Worked Problems in Binder Design: An Antibody Fv and a Pop8-like Protein

The target is the Ribonucleases P/MRP subunit Pop8-like domain-containing protein from Strophariaceae.

Target sequence: MQTTFLKAENFYFRLKVAPPTKNDLAIRKTIADALSQSFGQTSAATFLDILWTSEDGKECVIRVQRGDATKVAAALASWKELPRLSVSNESAFLPSILPTNGGL

Starting antibody Fv, VH and VL, each numbered sequentially: VH: EVQLVESGGGLVQPGGSLRLSCAASGFTFSSYAMHWVRQAPGKGLEWVASINLLFEFISYADSVKGRFTISADTSKNTAYLQMNSLRAEDTAVYYCARAQNLFDRSTGNLVQYFDYWGQGTLVTVSS VL: DIQMTQSPSSLSASVGDRVTITCRASQSIYNHLAWYQQKPGKAPKLLIYSASTLQSGVPSRFSGSRSGTDFTLTISSLQPEDFATYYCQQAYTFVWTFGQGTKVEIK

Predicted complex (target, then binder):
């Protein structure tokens, strides 16, 4: 028997977005700018996948590589411009940050 | 064409073990979740286990936790269900099914619907 | 776990009849519900997802609706090939629960 995926290679953030923004490109640019500001402009190219943006624009769920999670969290915490992006929940286990608590 | 083919079913005594396979083709295997759903003779459907290959998590029904292990080999496009400590109530046709990874627009929840199914493999647990 | 209660357990109807099957969730599941058709000796087939969205290739006589925790599958004009057992499935949690099934028999 083979198991090929038991290690978590990704990390997930649930973000609050203020003022509300539905534009995924604006969210992506903000995260890139936050990373560039904190860690230099090559960090702006950090892999980022926006999985969901709420209909009211107040929240989103993003995916990054596990190894970038600390860097992304630090960049967002240091970001002082608008839109503000604050981490409301984070995990390597996606279901734990979703609204339904993933049946945990 | 999406195809799912189960194999590995058979007759086994209580306390025994079997390993089921689900060979998948016609889609990008690593982008989906794979599920096992069973149906006891004359009964309804019961979800058993899932492996989400895109988001890297596994879930089990309470009735099988600690006894069954779901896994996958992406190089072979195959999902597996290792069944240990089998009981008479595990007797069923075992289907594999795939689910697309969808986020509901209004809630942001990850939802799974079983859009393709195999034809099933029979497991009989009997003395 | 979320329980899904289907009614009726079985029904008989004539070709051309309007048939309704209901499924009640034990708690709110929003629109996170699917309907499946299963014919004897065959695997289930997805009919409806997200409570009311018709799966590709499914005839338009099938429809789904929601009122709170009550979900309804409707067959507007029953056809001979609709003889089957129908199941609902909730997708709100990661313990995917099915209703017990409704058998539809053609008179």
């Amino acid at each position: 028997m083979q198991t090929t995926f038991l290690k978590a290679e990704n990390f997930y953030f649930r973000l609050k977005v203020a003022p509300p923004t539905k534009n995924d490109l604006a969210i992506r640019k903000t995260i890139a700018d936050a990373l560039s500001q904190s860690f230099g402009q090559t960090s702006a190219a950090t892999f980022l996948d926006i999985l969901w943006t709420s209909e009211d624009g107040k929240e989103c769920v993003i995916r990054v590589q596990r190894g970038d999670a600390t860097k992304v969290a630090a960049a967002l915490a240091s970001w002082k411009e608008l839109p503000r992006l604050s981490v409301s929940n984070e995990s390597a286990f996606l279901p734990s940050i979703l609204p339904t608590n993933g049946g945990l | 064409e999406v195809q799912l083919v189960e194999s590995g079913g058979g007759l086994v005594q209580p306390g025994g073990s079997l390993r089921l396979s689900c060979a998948a083709s016609g889609f990008t295997f690593s982008s989906y979740a794979m599920h096992w759903v069973r149906q006891a003779p004359g009964k309804g459907l019961e979800w058993v286990a899932s492996i989400n290959l895109l988001f890297e998590f596994i879930s089990y029904a309470d009735s099988v936790k600690g006894r069954f292990t779901i896994s996958a080999d992406t190089s072979k496009n195959t999902a597996y269900l290792q069944m240990n400590s089998l009981r008479a109530e595990d007797t069923a046709v075992y289907y594999c099914a795939r689910a697309q990874n969808l986020f509901d627009r209004s809630t942001g929840n990850l939802v799974q619907y079983f859009d393709y199914w195999g034809q099933g493999t029979l497991v009989t647990v009997s003395s | 776990d979320i329980q899904m209660t289907q009614s009726p357990s079985s029904l008989s109807a004539s070709v051309g009849d309007r048939v309704t099957i209901t499924c009640r969730a034990s708690q709110s599941i929003y629109n996170h519900l699917a309907w499946y058709q299963q014919k004897p000796g065959k695997a289930p087939k997805l009919l409806i997802y997200s409570a009311s969205t018709l799966q590709s290739g499914v005839p338009s006589r099938f429809s789904g609706s929601r009122s709170g925790t009550d979900f309804t599958l409707t067959i507007s004009s029953l056809q001979p090939e609709d003889f089957a057992t129908y199941y609902c499935q909730q997708a709100y949690t990661f313990v995917w629960t099915f209703g017990q099934g409704t058998k539809v028999e053609i008179k």

All structures and outcomes here are computed: a structure prediction model's score for the interface, not a laboratory assay, decides how each variant is labelled.

1. Problem: Would the VH Phe57Leu/Ser106Asp variant be a stronger or a weaker candidate for binding the target than the starting design, which is the current lead?

Solution: Weaker, by prediction. Phe57, in CDR-H2, lies against target Phe93 and Pro95, and Leu57 still touches both. Ser106, in CDR-H3, sits near target Glu55 with little contact; Asp106 places a second negative charge there. VH Arg105 also comes close to target Lys22, another pairing of like charges. Repulsion is a plausible reason for the decline, but the pair does not separate the two substitutions. The starting design remains the lead.

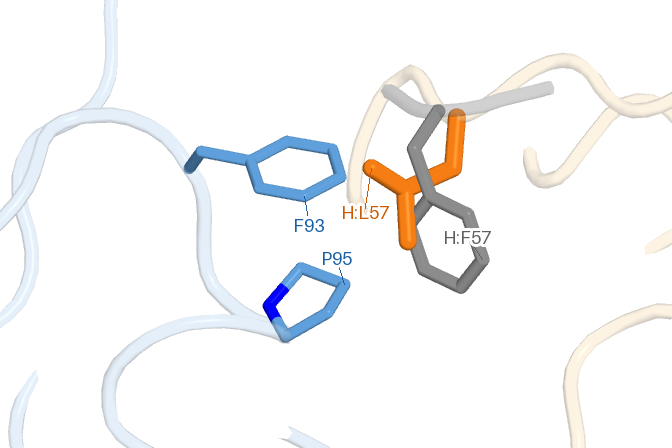
VH Phe57Leu beside target Phe93 and Pro95, with the old side chain gray, the new one orange and the target's residues blue. Each close-up shows one of several predicted models, with close polar atoms joined by dashes; the text goes by what most predictions agree on, which may be fewer bonds.

2. Problem: Describe the predicted binding consequence of VH Phe57Tyr/Phe103Pro, made on the same lead.

Solution: Decline, and a large one. In the lead, Phe57 covers target Phe93 and Pro95, while Phe103 in CDR-H3 covers target Leu51 and Trp52. The model finds no dependable placement for the variant, so there are no new contacts to read. Proline is smaller than phenylalanine and has no aromatic ring, so it probably fills the space by Leu51 and Trp52 poorly. What Tyr57 does on its own stays unknown. The lead is unchanged.

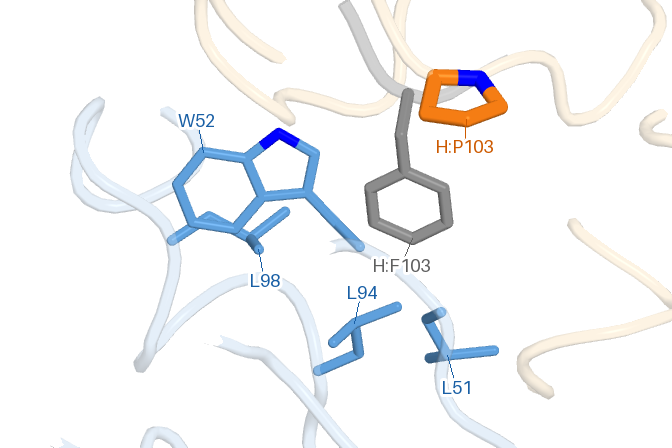
VH Phe103Pro, laid onto the earlier design's pose, near target Leu51, Trp52, Leu94 and Leu98.

3. Problem: Does VH Ile51Phe/Phe55Gly, two substitutions in CDR-H2, cost us anything in predicted binding to the target?

Solution: Yes, predicted binding falls a long way. In the lead, Ile51 touches target Phe5, and Phe55 reaches target Tyr12, Leu51 and Leu94. Again the variant has no reliable modelled position. Glycine has no side chain with which to replace the phenylalanine, which is the likeliest source of the damage. Phe51's share cannot be told from this round, and the starting design stays in front.

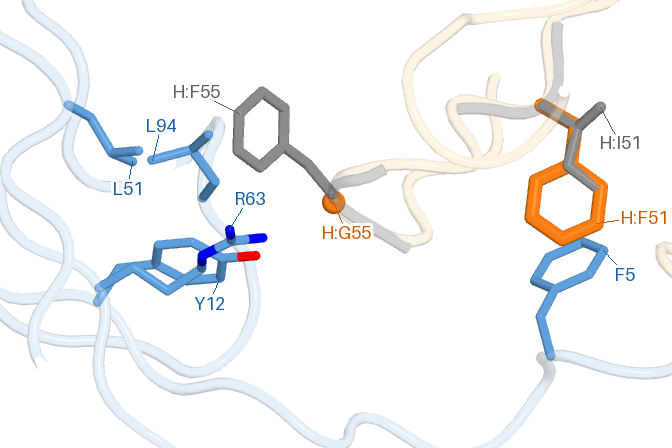
VH Phe55Gly and Ile51Phe, laid onto the earlier design's pose, near target Phe5, Tyr12, Leu51, Arg63 and Leu94.

4. Problem: True or false: compared with the current lead, VH Phe55Leu/Asp104Glu changes predicted binding to the target very little.

Solution: False; predicted binding deteriorates sharply. Leu55 keeps its contact with target Leu94 but loses the side-chain contacts with Tyr12 and Leu51, although its backbone now hydrogen-bonds to Tyr12. In CDR-H3, the backbone of Asp104 hydrogen-bonds to target Trp52; with Glu104 that bond is gone and only a faint contact remains. VH Glu56 also loses its packing against target Glu9. Leucine's smaller, non-aromatic side chain may simply cover too little, though the loss at 104 could matter as much. Neither substitution is kept.

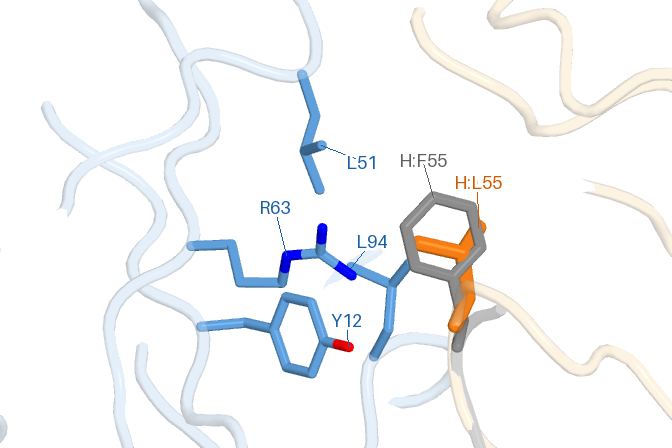
VH Phe55Leu near target Tyr12, Leu51, Arg63 and Leu94.

5. Problem: Characterise the predicted binding outcome of VH Phe103Leu/Ser106Arg, both in CDR-H3.

Solution: Impaired binding, plainly though not drastically. Leu103 still touches target Leu51 and Trp52, as Phe103 does. Arg106 only grazes Trp52, Glu55 and Leu104, and no salt bridge with Glu55 appears despite the opposite charges. On the other chain, VL Phe94 loses its contact with target Gly102. Leucine's lack of an aromatic ring may weaken the fit at 103, but the round does not isolate it. The lead holds.

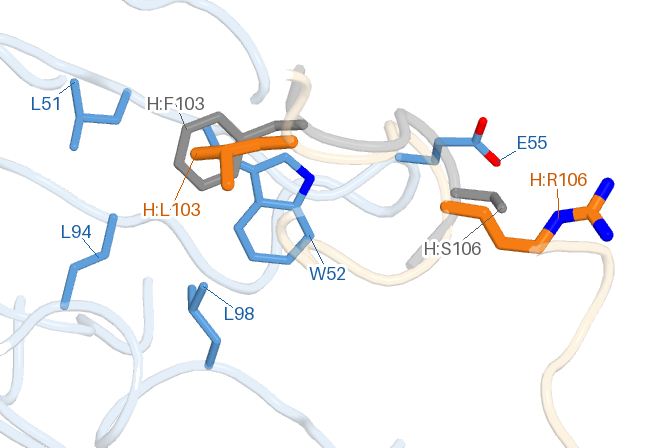
VH Phe103Leu and Ser106Arg near target Leu51, Trp52, Glu55, Leu94 and Leu98.

6. Problem: Would the VH Phe55Met/Phe103Leu variant be a stronger or a weaker candidate than the current lead?

Solution: Weaker, and by a wide predicted margin. Phe55 contacts target Tyr12, Leu51 and Leu94, and Phe103 contacts Leu51 and Trp52. With both replaced, the model cannot settle how the antibody sits. Methionine is apolar but not aromatic, so it may be a poor stand-in beside Tyr12. Leu103 also featured in the milder decline of the previous round, which hints, without proving, that Met55 adds harm. The starting design is still the lead.

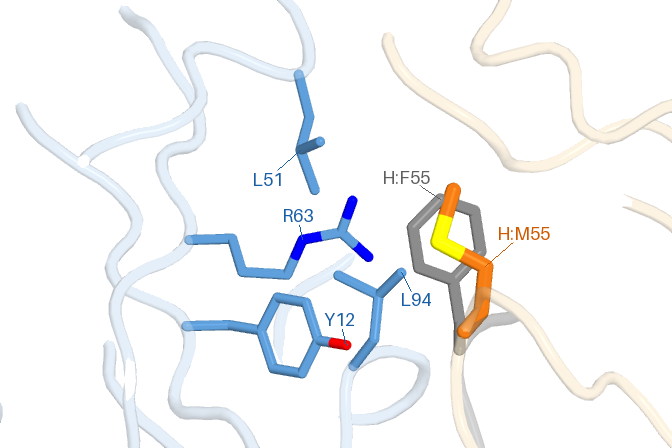
VH Phe55Met near target Tyr12, Leu51, Arg63 and Leu94.

7. Problem: What is the predicted binding consequence of VH Phe57Asn/Ser106Val?

Solution: Decline, again large. Phe57 rests on target Phe93 and Pro95, whereas Ser106 has only slight contact with Glu55. The variant's placement is too uncertain to show what Asn57 or Val106 would touch. Asparagine is polar, and probably suits the apolar surface of Phe93 and Pro95 badly. Val106 may contribute too. Nothing is carried forward.

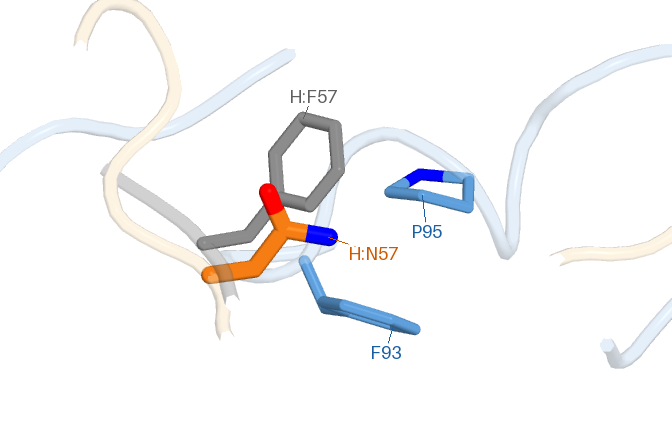
VH Phe57Asn near target Phe93 and Pro95.

8. Problem: Does VH Ile51Val/Asp104Arg cost us anything in predicted binding to the target?

Solution: Yes, much of the predicted binding is lost. Val51 moves its contact from target Phe5 to Leu6. Arg104 barely meets Trp52, and the backbone hydrogen bond made there by Asp104 disappears. VH Phe103 gains a contact with target Leu98, which evidently does not make up the difference. The missing hydrogen bond is a reasonable suspect, but the smaller Val51 cannot be cleared. The lead does not change.

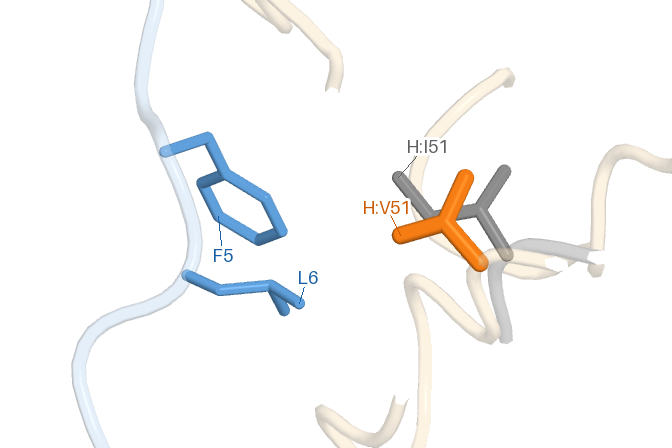
VH Ile51Val near target Phe5 and Leu6.

9. Problem: True or false: compared with the current lead, VH Phe55Leu/Phe103Trp changes predicted binding to the target very little.

Solution: False; predicted binding deteriorates greatly. Trp103 keeps target Leu51 and Trp52 and adds Leu94 and Leu98, while VH Phe57 gains Leu94. Leu55 holds Leu51 and Leu94 but gives up its side-chain contact with Tyr12, where only a backbone hydrogen bond now forms. VH Glu56 loses its packing on target Glu9 and its hydrogen bond to the backbone of Asn10. These losses may outweigh the extra apolar contact, so a bigger aromatic at 103 is no rescue here. The starting design stays ahead.

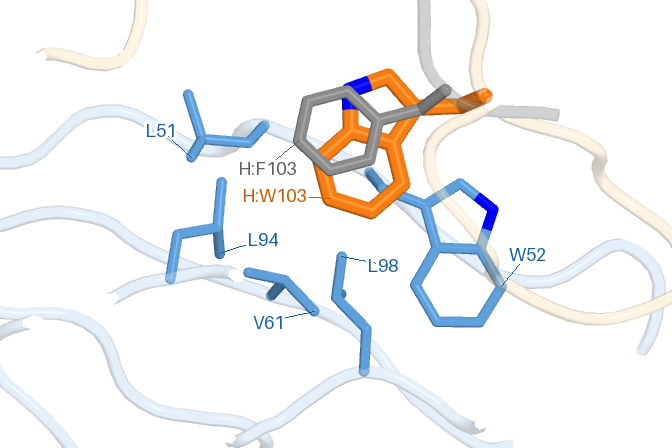
VH Phe103Trp near target Leu51, Trp52, Val61, Leu94 and Leu98.

10. Problem: Characterise the predicted binding outcome of VH Ile51Phe/Asn109Gln, in CDR-H2 and CDR-H3.

Solution: Improved binding, by a plain margin. Phe51 has no lasting contact with the target, so Ile51's touch on Phe5 is given up. Asn109 hydrogen-bonds to target Thr100 and packs against it; the Gln109 side chain instead hydrogen-bonds to the backbone of Pro99 and lies against that residue. VH Phe103 also gains target Leu98. Glutamine's extra length may help it reach Pro99, though the gain belongs to the pair. Both substitutions are carried forward in the new current lead.

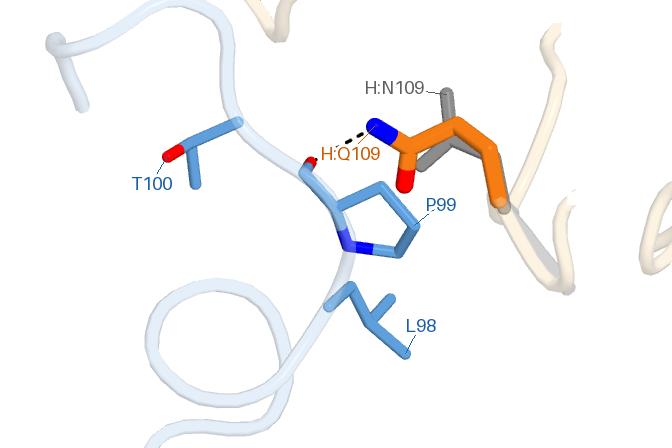
VH Asn109Gln near target Leu98, Pro99 and Thr100.

11. Problem: Starting from that lead, would the VH Phe51Ile/VL Phe94Thr variant be a stronger or a weaker candidate?

Solution: Weaker, by a large predicted margin. Ile51 recovers the contact with target Phe5. In CDR-L3, Phe94 touches target Pro95 and Leu104, but Thr94 keeps only Pro95. VH Gln109 gains target Leu98 while VH Phe103 loses it. Threonine is smaller and lacks the ring, so it likely covers less apolar surface; reverting Phe51 may also hurt. The lead keeps Phe51 and VL Phe94.

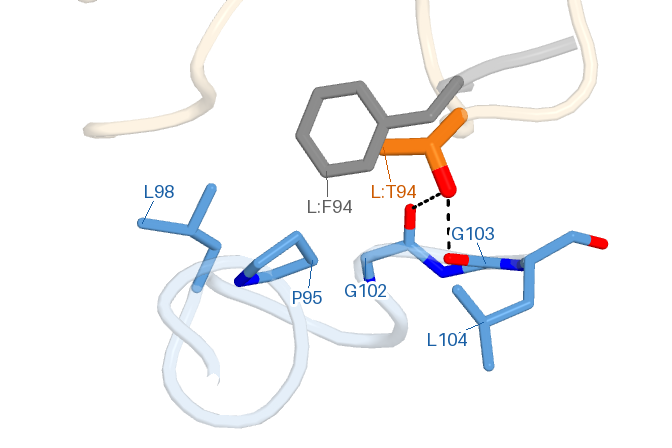
VL Phe94Thr near target Pro95, Leu98, Gly102, Gly103 and Leu104.

12. Problem: Describe the predicted binding consequence of VH Glu56Tyr/Gln109Phe.

Solution: Decline, and a steep one. Glu56 hydrogen-bonds to target Asn10 and packs against Glu9, despite their matching negative charges. Gln109 hydrogen-bonds to the backbone of Pro99. No trustworthy arrangement emerges for the variant. A phenylalanine side chain cannot form the hydrogen bond that Gln109 makes, which may explain part of the loss; Tyr56's part is unresolved. The lead stands.

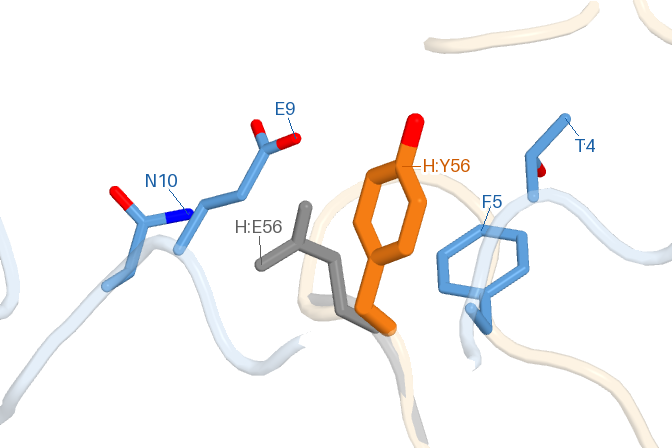
VH Glu56Tyr, laid onto the earlier design's pose, near target Thr4, Phe5, Glu9 and Asn10.

13. Problem: Does VH Glu56Arg/Asp104Met cost us anything in predicted binding to the target?

Solution: Yes, a great deal is lost by prediction. Arg56 hydrogen-bonds to the backbone of target Lys7 instead of to Asn10, and the whole antibody shifts on the target. Met104 hardly meets Trp52, and the backbone hydrogen bond from position 104 is gone. Swapping a negative charge for a positive one might look attractive beside Glu9, yet no contact with Glu9 results. The loss of both earlier hydrogen bonds is the likelier explanation, with no way to divide it. Glu56 and Asp104 remain.

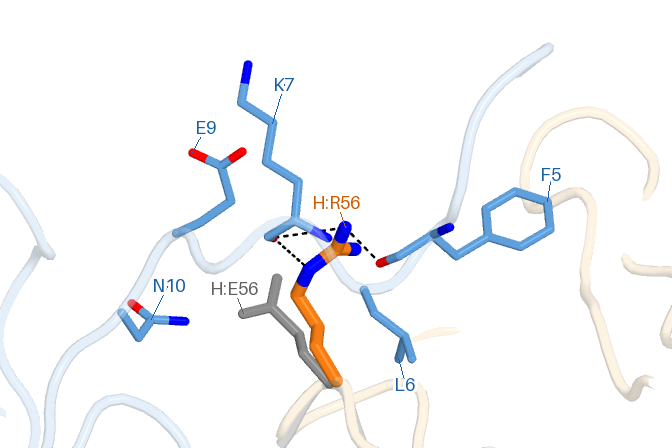
VH Glu56Arg near target Phe5, Leu6, Lys7, Glu9 and Asn10.

14. Problem: True or false: compared with the current lead, VH Asp104Tyr/Arg105Val changes predicted binding to the target very little.

Solution: False; predicted binding deteriorates badly. Asp104 and Arg105 each make a backbone hydrogen bond to target Trp52, and Arg105 also packs against Glu55. The model offers no firm position for the variant. Valine is short and uncharged, so it probably cannot replace arginine beside the acidic Glu55, but Tyr104 may be equally to blame. The lead is untouched.

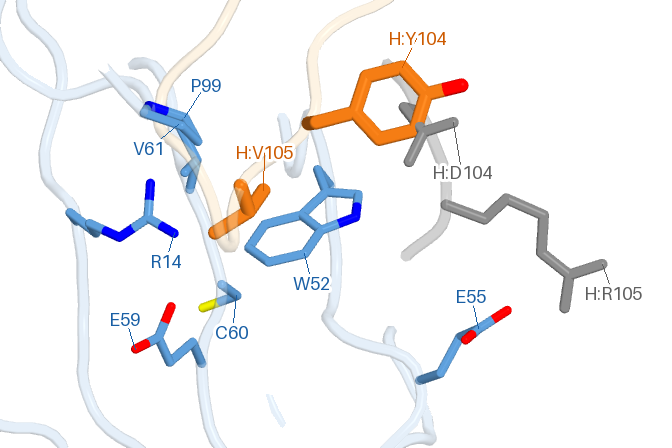
VH Arg105Val and Asp104Tyr, laid onto the earlier design's pose, near target Arg14, Trp52, Glu55, Glu59, Cys60, Val61 and Pro99.

15. Problem: Characterise the predicted binding outcome of VH Leu54Asp/Ser59Tyr, both in CDR-H2.

Solution: Improved binding, again by a plain margin. The backbone hydrogen bond from position 54 to target Arg63 survives, and Asp54 adds a salt bridge with that same arginine. Ser59 has no steady contact, whereas Tyr59 packs against target Phe93, Pro95 and Gly102 and hydrogen-bonds to the backbone of Gly102. VH Phe103 gains target Leu94. The added charge pairing and aromatic contact both plausibly help, in unknown proportion. Asp54 and Tyr59 join Phe51 and Gln109 in the new lead.

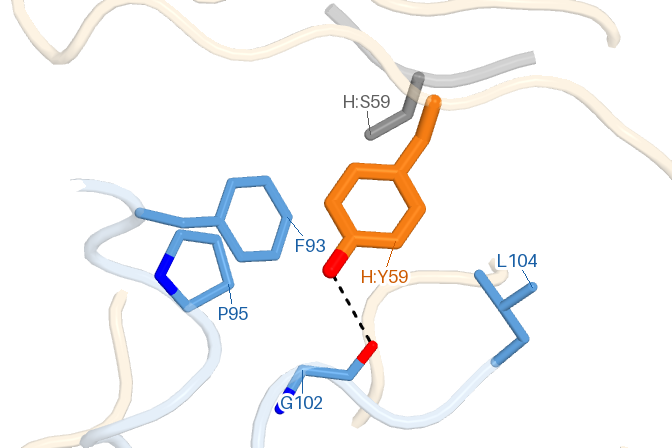
VH Ser59Tyr near target Phe93, Pro95, Gly102 and Leu104.

16. Problem: Would the VH Phe51Met/Thr107Asp variant be a stronger or a weaker candidate than this lead?

Solution: Weaker, by a wide predicted margin. Phe51 only brushes target Leu6, and Thr107, in CDR-H3, only brushes Trp52 and Pro99. The variant has no well-defined modelled pose, and such slight starting contacts do not explain so large a fall. The lead is kept.

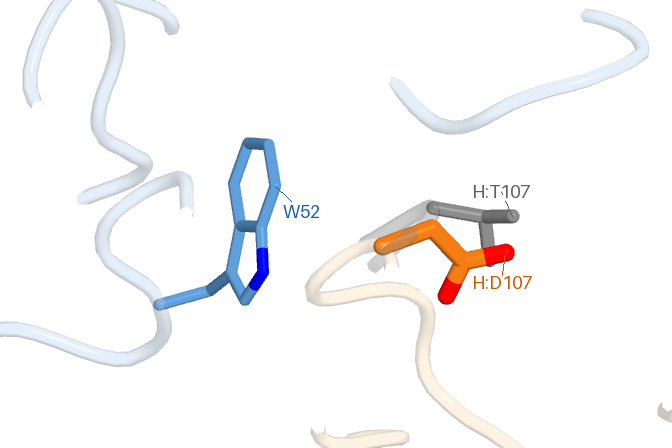
VH Thr107Asp, laid onto the earlier design's pose, near target Trp52.

The best design is therefore the one from round 15, carrying VH Ile51Phe, Leu54Asp, Ser59Tyr and Asn109Gln. It is predicted to be a far stronger candidate than the starting design.

Final design, VH and VL: VH: EVQLVESGGGLVQPGGSLRLSCAASGFTFSSYAMHWVRQAPGKGLEWVASFNLDFEFIYYADSVKGRFTISADTSKNTAYLQMNSLRAEDTAVYYCARAQNLFDRSTGQLVQYFDYWGQGTLVTVSS VL: DIQMTQSPSSLSASVGDRVTITCRASQSIYNHLAWYQQKPGKAPKLLIYSASTLQSGVPSRFSGSRSGTDFTLTISSLQPEDFATYYCQQAYTFVWTFGQGTKVEIK

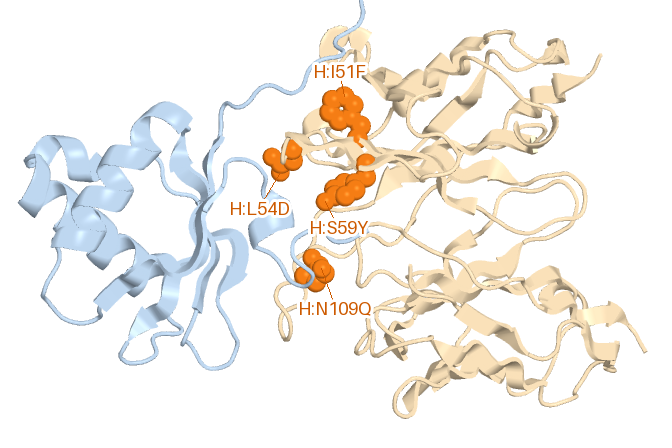
The whole final complex, with the target pale blue, the binder pale orange and the side chains that differ from the start shown as orange spheres.

What does this target want from a binder? The predictions favor aromatic side chains over its apolar patches. VH Phe55 serves Tyr12, Leu51 and Leu94; VH Phe57 and Tyr59 share Phe93 and Pro95; VH Phe103 covers Leu51, Trp52, Leu94 and Leu98; VL Phe94 sits by Pro95 and Gly102. Smaller replacements at 55, 57, 103 and VL 94 all came with predicted losses, though always beside a second substitution. Trp103 was tried only together with Leu55, so it is not ruled out.

Polar groups matter at particular points. An acid at VH 54 suits Arg63, Gln109 suits the backbone of Pro99, and Glu56 is best kept for Asn10 despite the nearby Glu9. VH Asp104 and Arg105 are also worth keeping: both hydrogen-bond to Trp52 through their backbones, and every variant that changed Asp104 was predicted to be far worse.

Avoid trading aromatics for small or polar side chains, and be wary of adding negative charge near Glu55. At VH 106, Asp, Arg and Val all appeared in declining pairs, so Ser is the safer choice. At VH 51, the predictions favor Phe in the final setting, but its few contacts do not show why.